Q: The target is the response regulator rcp1 from Bacteroidota: MNKNGAIVVVEDDIDDQEMFKDVFSELNYKNEIIFCSDGQQALNYLTATAAEPFIVFSDINMPNLNGIELRKQIHENENIRIKTIPYLFFTTSAEHDAVVEAYSKSIQGFFIKPSSYNDLKDVLKTIIEYWQKCESPIYVK

The starting design is a 76-residue minibinder: SEKEKRKKELKEIAKEILELVLKNSDPEDAEINELASQALSIYVNVRMGRIENKVDFYLETAKEIKEKLKEEIKKQ

Predicted starting complex, target first:
């Protein structure tokens, strides 16, 4: 896991992209923040990147290539070295239970997308701090 | 209330799963990382108060995640 790698945000709504950007700026993470407006842009970035990203945040409901299909193509792509990075999905609260039930076999993290700046900040901080603390216990095999 | 007792149980199970991942995980293990992502999503959604009428569904899901995680750790 490359904890200094890029934080990739796949979000088609420009206002939501700006909210993510403002939150990450306030939290003062040193990671590069990469915004992709659809799944195809994200796939192109992940395929071409020389450095392993730290984490991917993705909307599920996107035009063209949705977030679930994006993760599947990344997992099946032999040229992407980083198949084990965290892929975390945001859903609307109205769709959350149906999405979790339909995709429970794929064992994904599904988060209800926050609508306020402070809620988004708390959610993103909690997620990122967890994975930052997830040291490789290579010493304890 | 019984509902609030089950919400507390859900938070505790999600924390327990996340602690198991931190103590026993290879962070390069895709199966364990996916289980951790699910547990983290439950923990965050419960803490934010966004699962009010879905507590039983998430409690069942969390128990399944914990069982799967224990099995994956044994395979290591």
């Amino acid at each position: 896991m490359n904890k200094n790698g890029a934080i990739v945000v796949v979000e088609d709504d420009i206002d939501d992209q700006e909210m993510f950007k403002d939150v990450f700026s306030e939290l003062n993470y040193k990671n590069e923040i990469i915004f992709c407006s659809d799944g195809q842009q994200a796939l192109n970035y992940l395929t071409a990147t020389a450095a392993e990203p730290f984490i991917v945040f993705s909307d599920i409901n996107m035009p063209n290539l949705n977030g679930i299909e994006l993760r599947k193509q990344i997992h099946e792509n032999e040229n992407i070295r980083i198949k084990t990075i965290p892929y975390l999905f945001f859903t609307t609260s109205a769709e959350h239970d149906a999405v979790v039930e339909a995709y429970s076999k794929s064992i994904q993290g599904f988060f209800i997308k926050p609508s306020s700046y402070n809620d988004l900040k708390d959610v993103l901080k909690t997620i990122i701090e967890y994975w930052q603390k997830c040291e490789s216990p290579i010493y304890v095999k | 209330s019984e509902k609030e007792k089950r919400k507390k149980e859900l938070k505790e199970i999600a924390k327990e799963i996340l602690e198991l991942v931190l103590k026993n995980s290879d962070p390069e293990d895709a199966e364990i990382n996916e289980l951790a992502s699910q547990a983290l999503s439950i923990y965050v959604n419960v803490r934010m108060g966004r699962i009010e009428n879905k507590v039983d569904f998430y409690l069942e899901t969390a128990k399944e995640i914990k069982e799967k995680l224990k099995e994956e750790i044994k395979k290591q």

How does it sit on the target?

A: Mainly along its second helix. Binder L40, S41 and V44 gather around target F111, binder N45 hydrogen bonds to the target backbone, and binder R47 and R50 pair with target D122 and D119. The first helix rests against target Y130, and the third against target V100. All structures and outcomes here are computed rather than measured, so real binding may differ.

Q: How does a variant with E to Q at position 28 and L to D at position 40 stack up against this starting template?

A: Far behind it in predicted binding. Binder E28, in a loop, hydrogen bonds to target M1 and T84, while L40 nestles against target F111, I127 and Y130. The variant cannot be placed reliably. Burying a charge among those hydrophobic side chains is the likely problem, though the edits aren't separated.

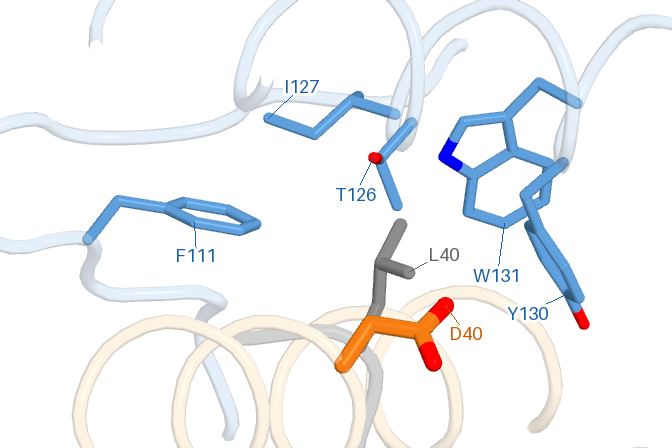
L to D at position 40, laid onto the template's pose near target F111, I127 and Y130, with the old side chain gray, the new one orange and target residues blue. Here and below, any dashes link polar atoms that lie close in one sampled model; only those that persist from model to model count as bonds in the text.

Q: Is S to N at position 37 bad news for binding?

A: No, good news: predicted binding rises. The binder's serine, on the second helix, only grazes the target. Asparagine reaches farther, hydrogen bonding to the backbone of target Y87 and lying against target W131, which probably explains the gain. This becomes the template.

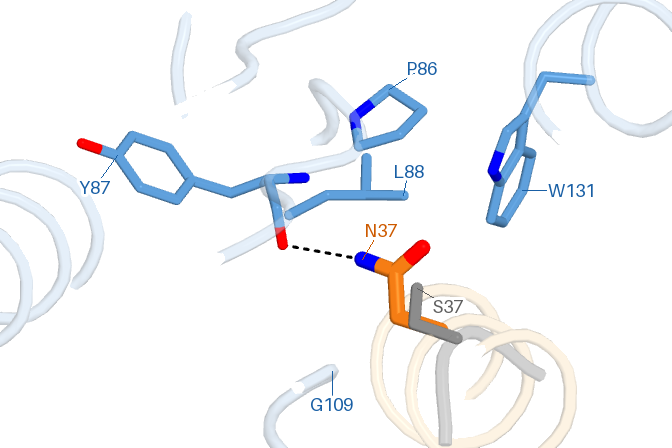
S to N at position 37, with target Y87, L88 and W131.

Q: Might L to F at position 22 with N to Q at position 45 be expected to bind more poorly?

A: Yes, much poorer binding is expected. On the first helix, L22 touches target Y130, K133 and C134; phenylalanine keeps only Y130. Binder N45 bonds to the backbone of target F110 and I112, whereas the longer glutamine trades the I112 bond for one to target H96. Either disturbed fit could be responsible.

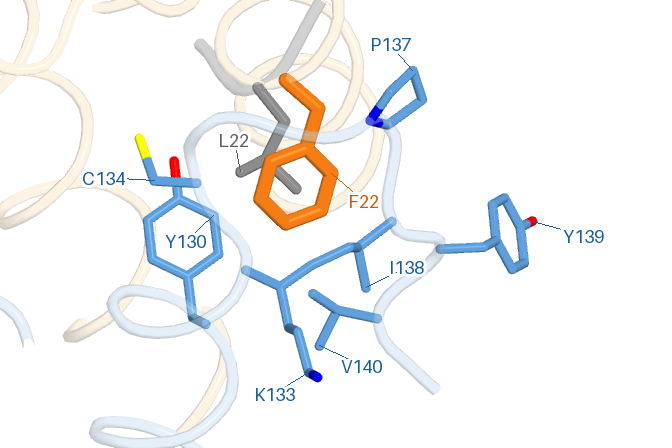
L to F at position 22, with target Y130, K133 and C134.

Q: Sort V to Y at position 44 with N to F at position 45: stronger binder, weaker binder, or no change?

A: A far weaker binder, by prediction. Tyrosine meets target F111 and V123, as valine does. Phenylalanine lies against target H96, F111 and I112, but its ring cannot make asparagine's hydrogen bonds. That loss, or crowding from adjacent rings, may account for the drop.

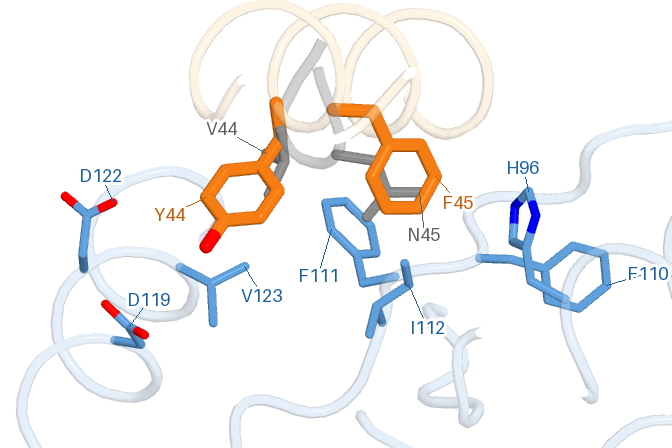
V to Y at position 44 and N to F at position 45, with target H96, F111, I112 and V123.

Q: What's your verdict on S to A at position 25 with N to Q at position 33: help, hindrance, or neither?

A: A predicted help. Binder loop position 25 hardly meets the target either way. At 33, glutamine keeps the bond to target T84's backbone and the contact with target W131, and also settles against target T84, I85 and P86. Its extra length plausibly helps, although alanine may contribute. Both edits join the template.

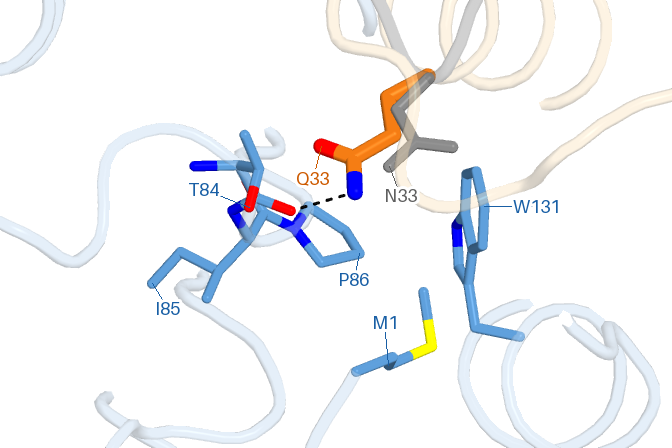
N to Q at position 33, with target T84, I85, P86 and W131.

Q: How does R to M at position 50 compare with the template?

A: Roughly level in predicted binding, so the template stays. This binder loop residue still leans on target I112 but loses its salt bridge to target D119, suggesting that this charge pair is dispensable.

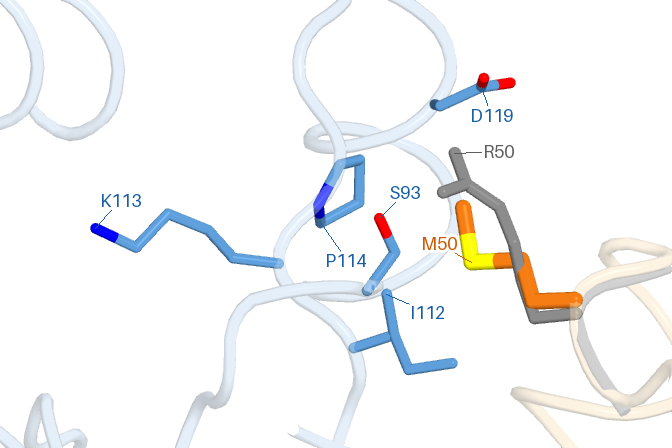
R to M at position 50, with target I112 and D119.

Q: Is R to E at position 50 with Y to L at position 58 bad news?

A: No, the prediction is neutral, and neither edit is kept. Glutamate likewise touches target I112 without the salt bridge. On the third helix, leucine exchanges tyrosine's hydrogen bond to target D97 for contact with target Y103. The second helix also gains contacts with Y103 while losing those with target F111, so gains and losses may cancel.

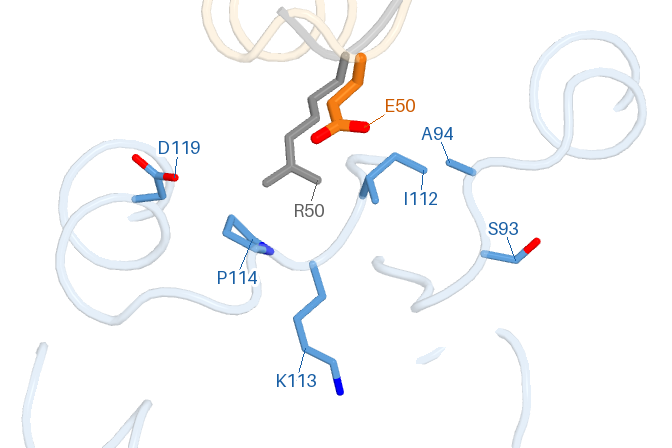
R to E at position 50, with target I112, K113 and D119.

Q: Might Q to Y at position 38 with M to R at position 48 weaken binding?

A: No; this variant is expected to bind better. Binder Q38 touches target Q108, while tyrosine's broad ring spans target I107, Q108 and G109. Arginine keeps methionine's contact with target V123, adding a salt bridge to target D119 and a hydrogen bond to target I112's backbone. Either edit could supply the gain, and both enter the template.

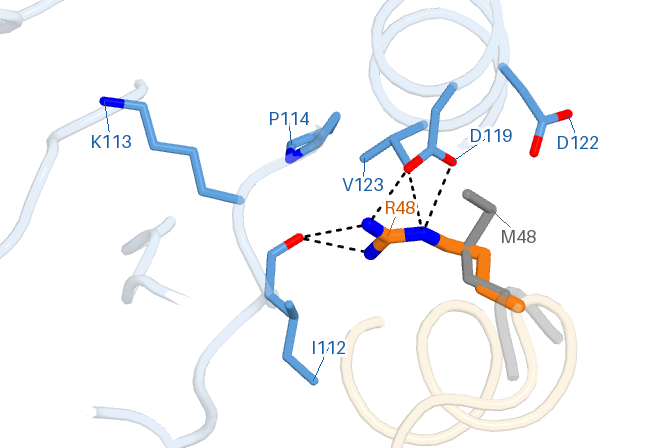
M to R at position 48, with target I112, D119 and V123.

Q: Stronger, weaker, or no change for Y to R at position 38 with K to R at position 68?

A: Weaker, as modelled. Binder R38 bonds to target S104's backbone and still meets target I107 and Q108, but loses G109. On the third helix, K68 rests on target I107, whereas arginine finds no lasting partner. Poorer coverage of this target loop may outweigh the new bond.

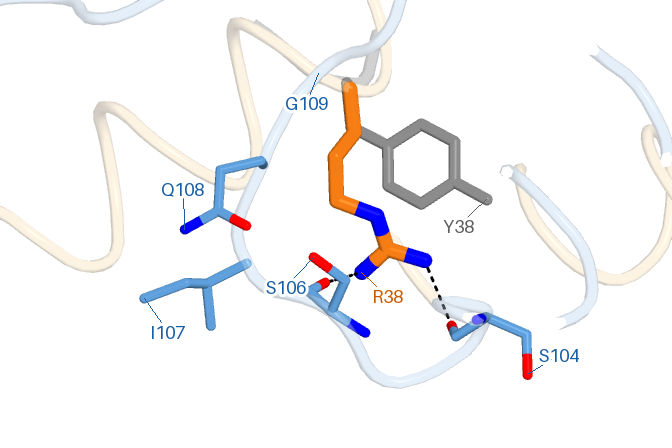
Y to R at position 38, with target S104, I107, Q108 and G109.

Q: Would you call A to W at position 36 with S to W at position 41 a help, a hindrance, or neither?

A: A large predicted hindrance. Binder A36 sits against target W131, and S41 against target G109, F110 and F111. No dependable arrangement emerges for the variant. These small residues probably let the helix approach closely, leaving too little room for one or both tryptophans.

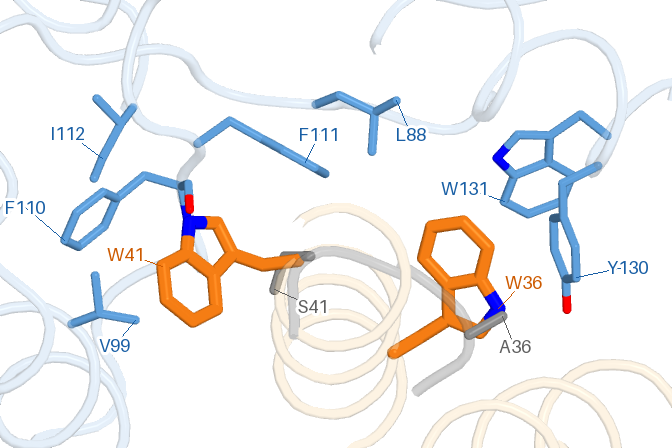
A to W at position 36 and S to W at position 41, with target F110, F111 and W131.

Q: Where does L to P at position 40 with R to K at position 47 stand against the template?

A: Far behind in predicted binding, with no trustworthy placement. Proline tends to break helices and offers less than leucine to target F111, I127 and Y130. Lysine keeps the charge but may not reproduce arginine's links to target D122 and T126. Proline is the likelier culprit, on chemical grounds.

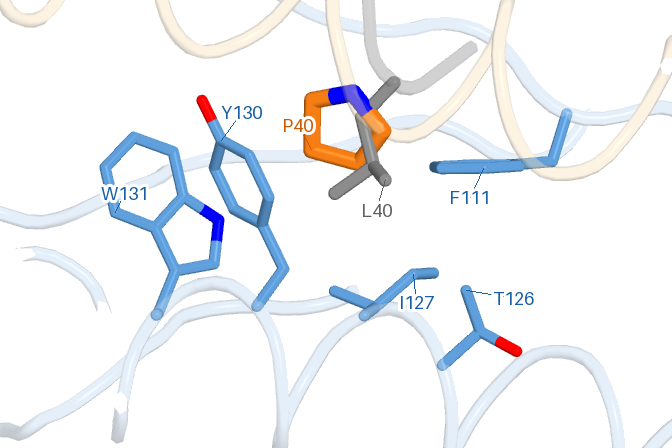
L to P at position 40, with target F111, I127 and Y130.

Q: Is N to T at position 37 with Y to Q at position 38 bad news?

A: Yes, predicted binding suffers. In this template, binder N37 hydrogen bonds to target W131 and the backbone of target Y87; threonine merely touches target L88. Glutamine only skims the target loop that tyrosine covers. Both losses could matter.

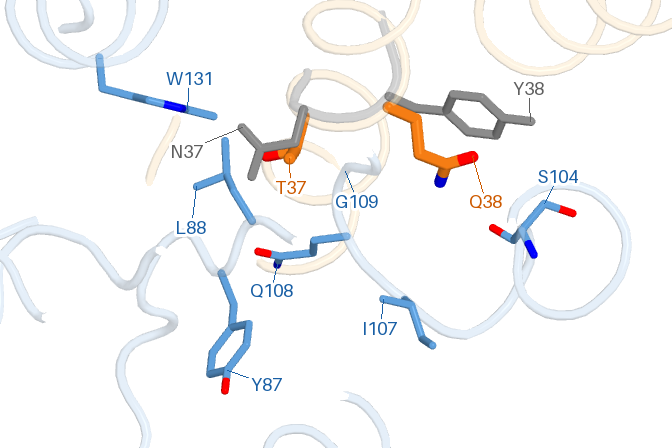
N to T at position 37 and Y to Q at position 38, with target Y87, L88, I107 and W131.

Q: Should we expect poorer binding from Q to L at position 33 with N to Y at position 45?

A: Yes, poorer binding is expected. Leucine keeps glutamine's neighbors but cannot bond to target T84's backbone. Tyrosine rests on target H96 and I112 without asparagine's backbone bonds. Packing alone seems not to replace hydrogen bonding at one or both sites.

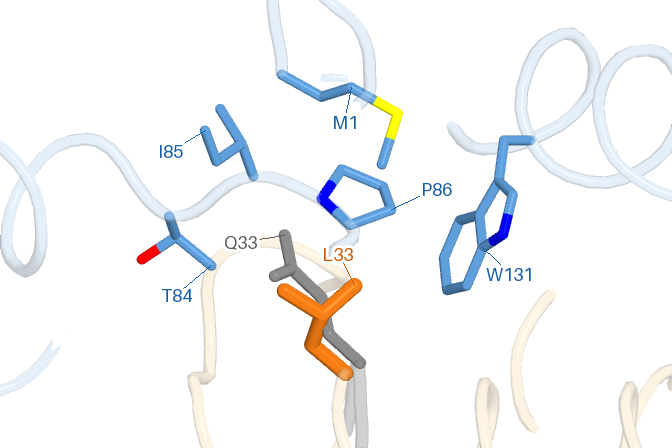
Q to L at position 33, with target T84, I85, P86 and W131.

Q: Which bin takes L to M at position 35: stronger, weaker, or no change?

A: No change in predicted binding, so leucine stays. Methionine, on the second helix, lies against target I107, which leucine only brushes. However, binder K68 loses that same partner and binder Y38 loses target Q108, so contact appears simply to be redistributed.

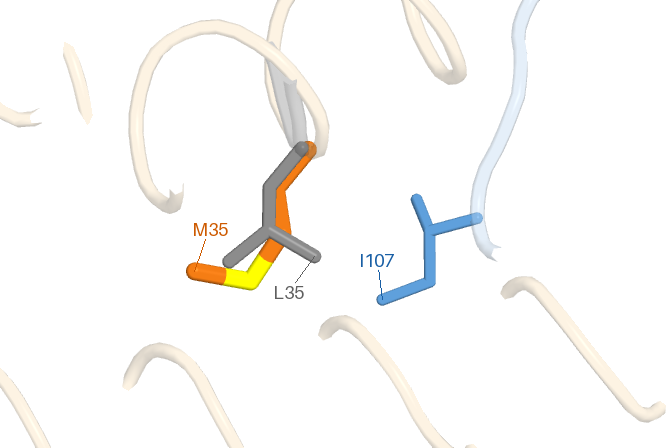
L to M at position 35, with target I107.

Q: Your verdict on N to I at position 37 with N to V at position 45: help, hindrance, or neither?

A: A hindrance, the prediction says. Isoleucine fits against target P86, L88 and W131, while valine scarcely reaches target H96 and F110. Neither side chain can hydrogen bond, and binder R48 also loses its bond to target I112. The missing bonds are a plausible cause.

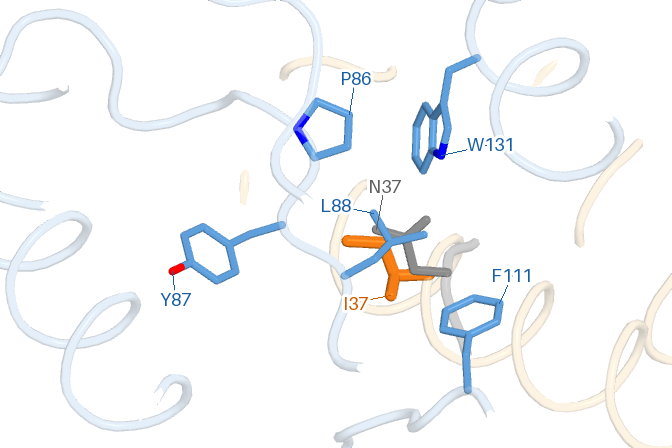
N to I at position 37, with target P86, Y87, L88 and W131.

Q: How does L to I at position 22 with R to Y at position 48 stack up?

A: Roughly level as computed, and the template stands. Isoleucine keeps target Y130 and K133 but loses C134. Tyrosine lies on target D122 and V123, giving up arginine's bonds to target I112 and D119, and binder R47 loses its polar links too. The contacts don't explain why this costs so little.

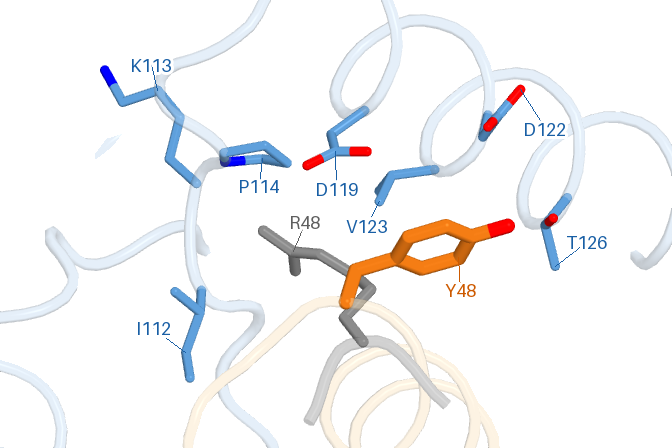
R to Y at position 48, with target I112, D119, D122 and V123.

Q: Is S to Y at position 41 with N to Y at position 45 bad news?

A: Yes, predicted binding suffers badly. Binder Y41 bonds to target H96 but loses serine's contact with target G109. Binder Y45 bonds to target I112's backbone but not to F110's. Binder L40 also parts from target F111, suggesting that the bulky rings unsettle the helix.

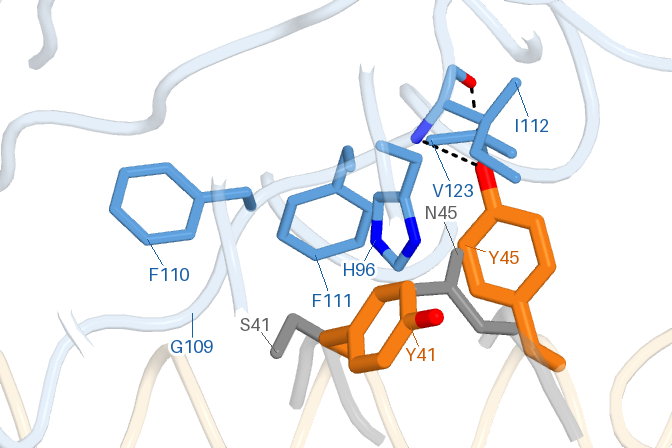
S to Y at position 41 and N to Y at position 45, with target H96, F110, F111 and I112.

Q: Which design comes out best overall?

A: The one carrying S to A at position 25, N to Q at 33, S to N at 37, Q to Y at 38 and M to R at 48. Its interface is confidently modelled, and it is predicted to bind far better than the start.

Its sequence is: SEKEKRKKELKEIAKEILELVLKNADPEDAEIQELANYALSIYVNVRRGRIENKVDFYLETAKEIKEKLKEEIKKQ

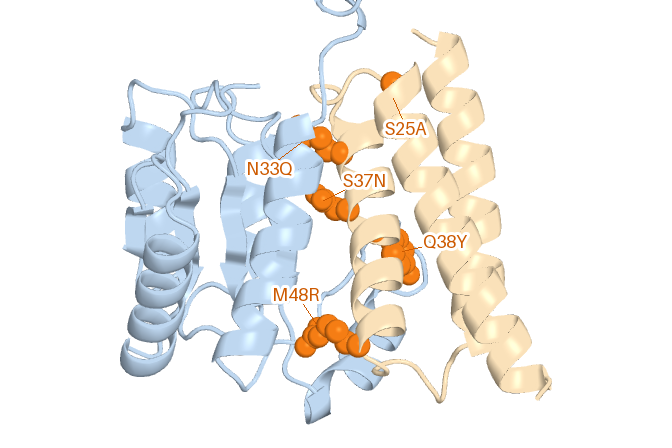
The whole final complex, with the target pale blue, the binder pale orange and side chains that differ from the start as orange spheres.

Q: So what does this target want from a binder?

A: The predictions favor a closely seated helix that combines hydrophobic packing with amide side chains bonding to the target backbone. Binder Q33, N37 and N45 supply those bonds, while L40 and V44 cover the patch around target F111. Small residues suit binder positions 36 and 41, and tyrosine at 38 suits the target loop from I107 to G109. Of these, only N37's benefit is isolated; the rest are inferred from paired edits.

The binder's salt bridges look more negotiable, since variants changing position 48 or 50 hold level, as does methionine at 35. The predictions argue against a charge or proline at 40, large rings at 36 and 41, and replacing asparagine at 37 or 45.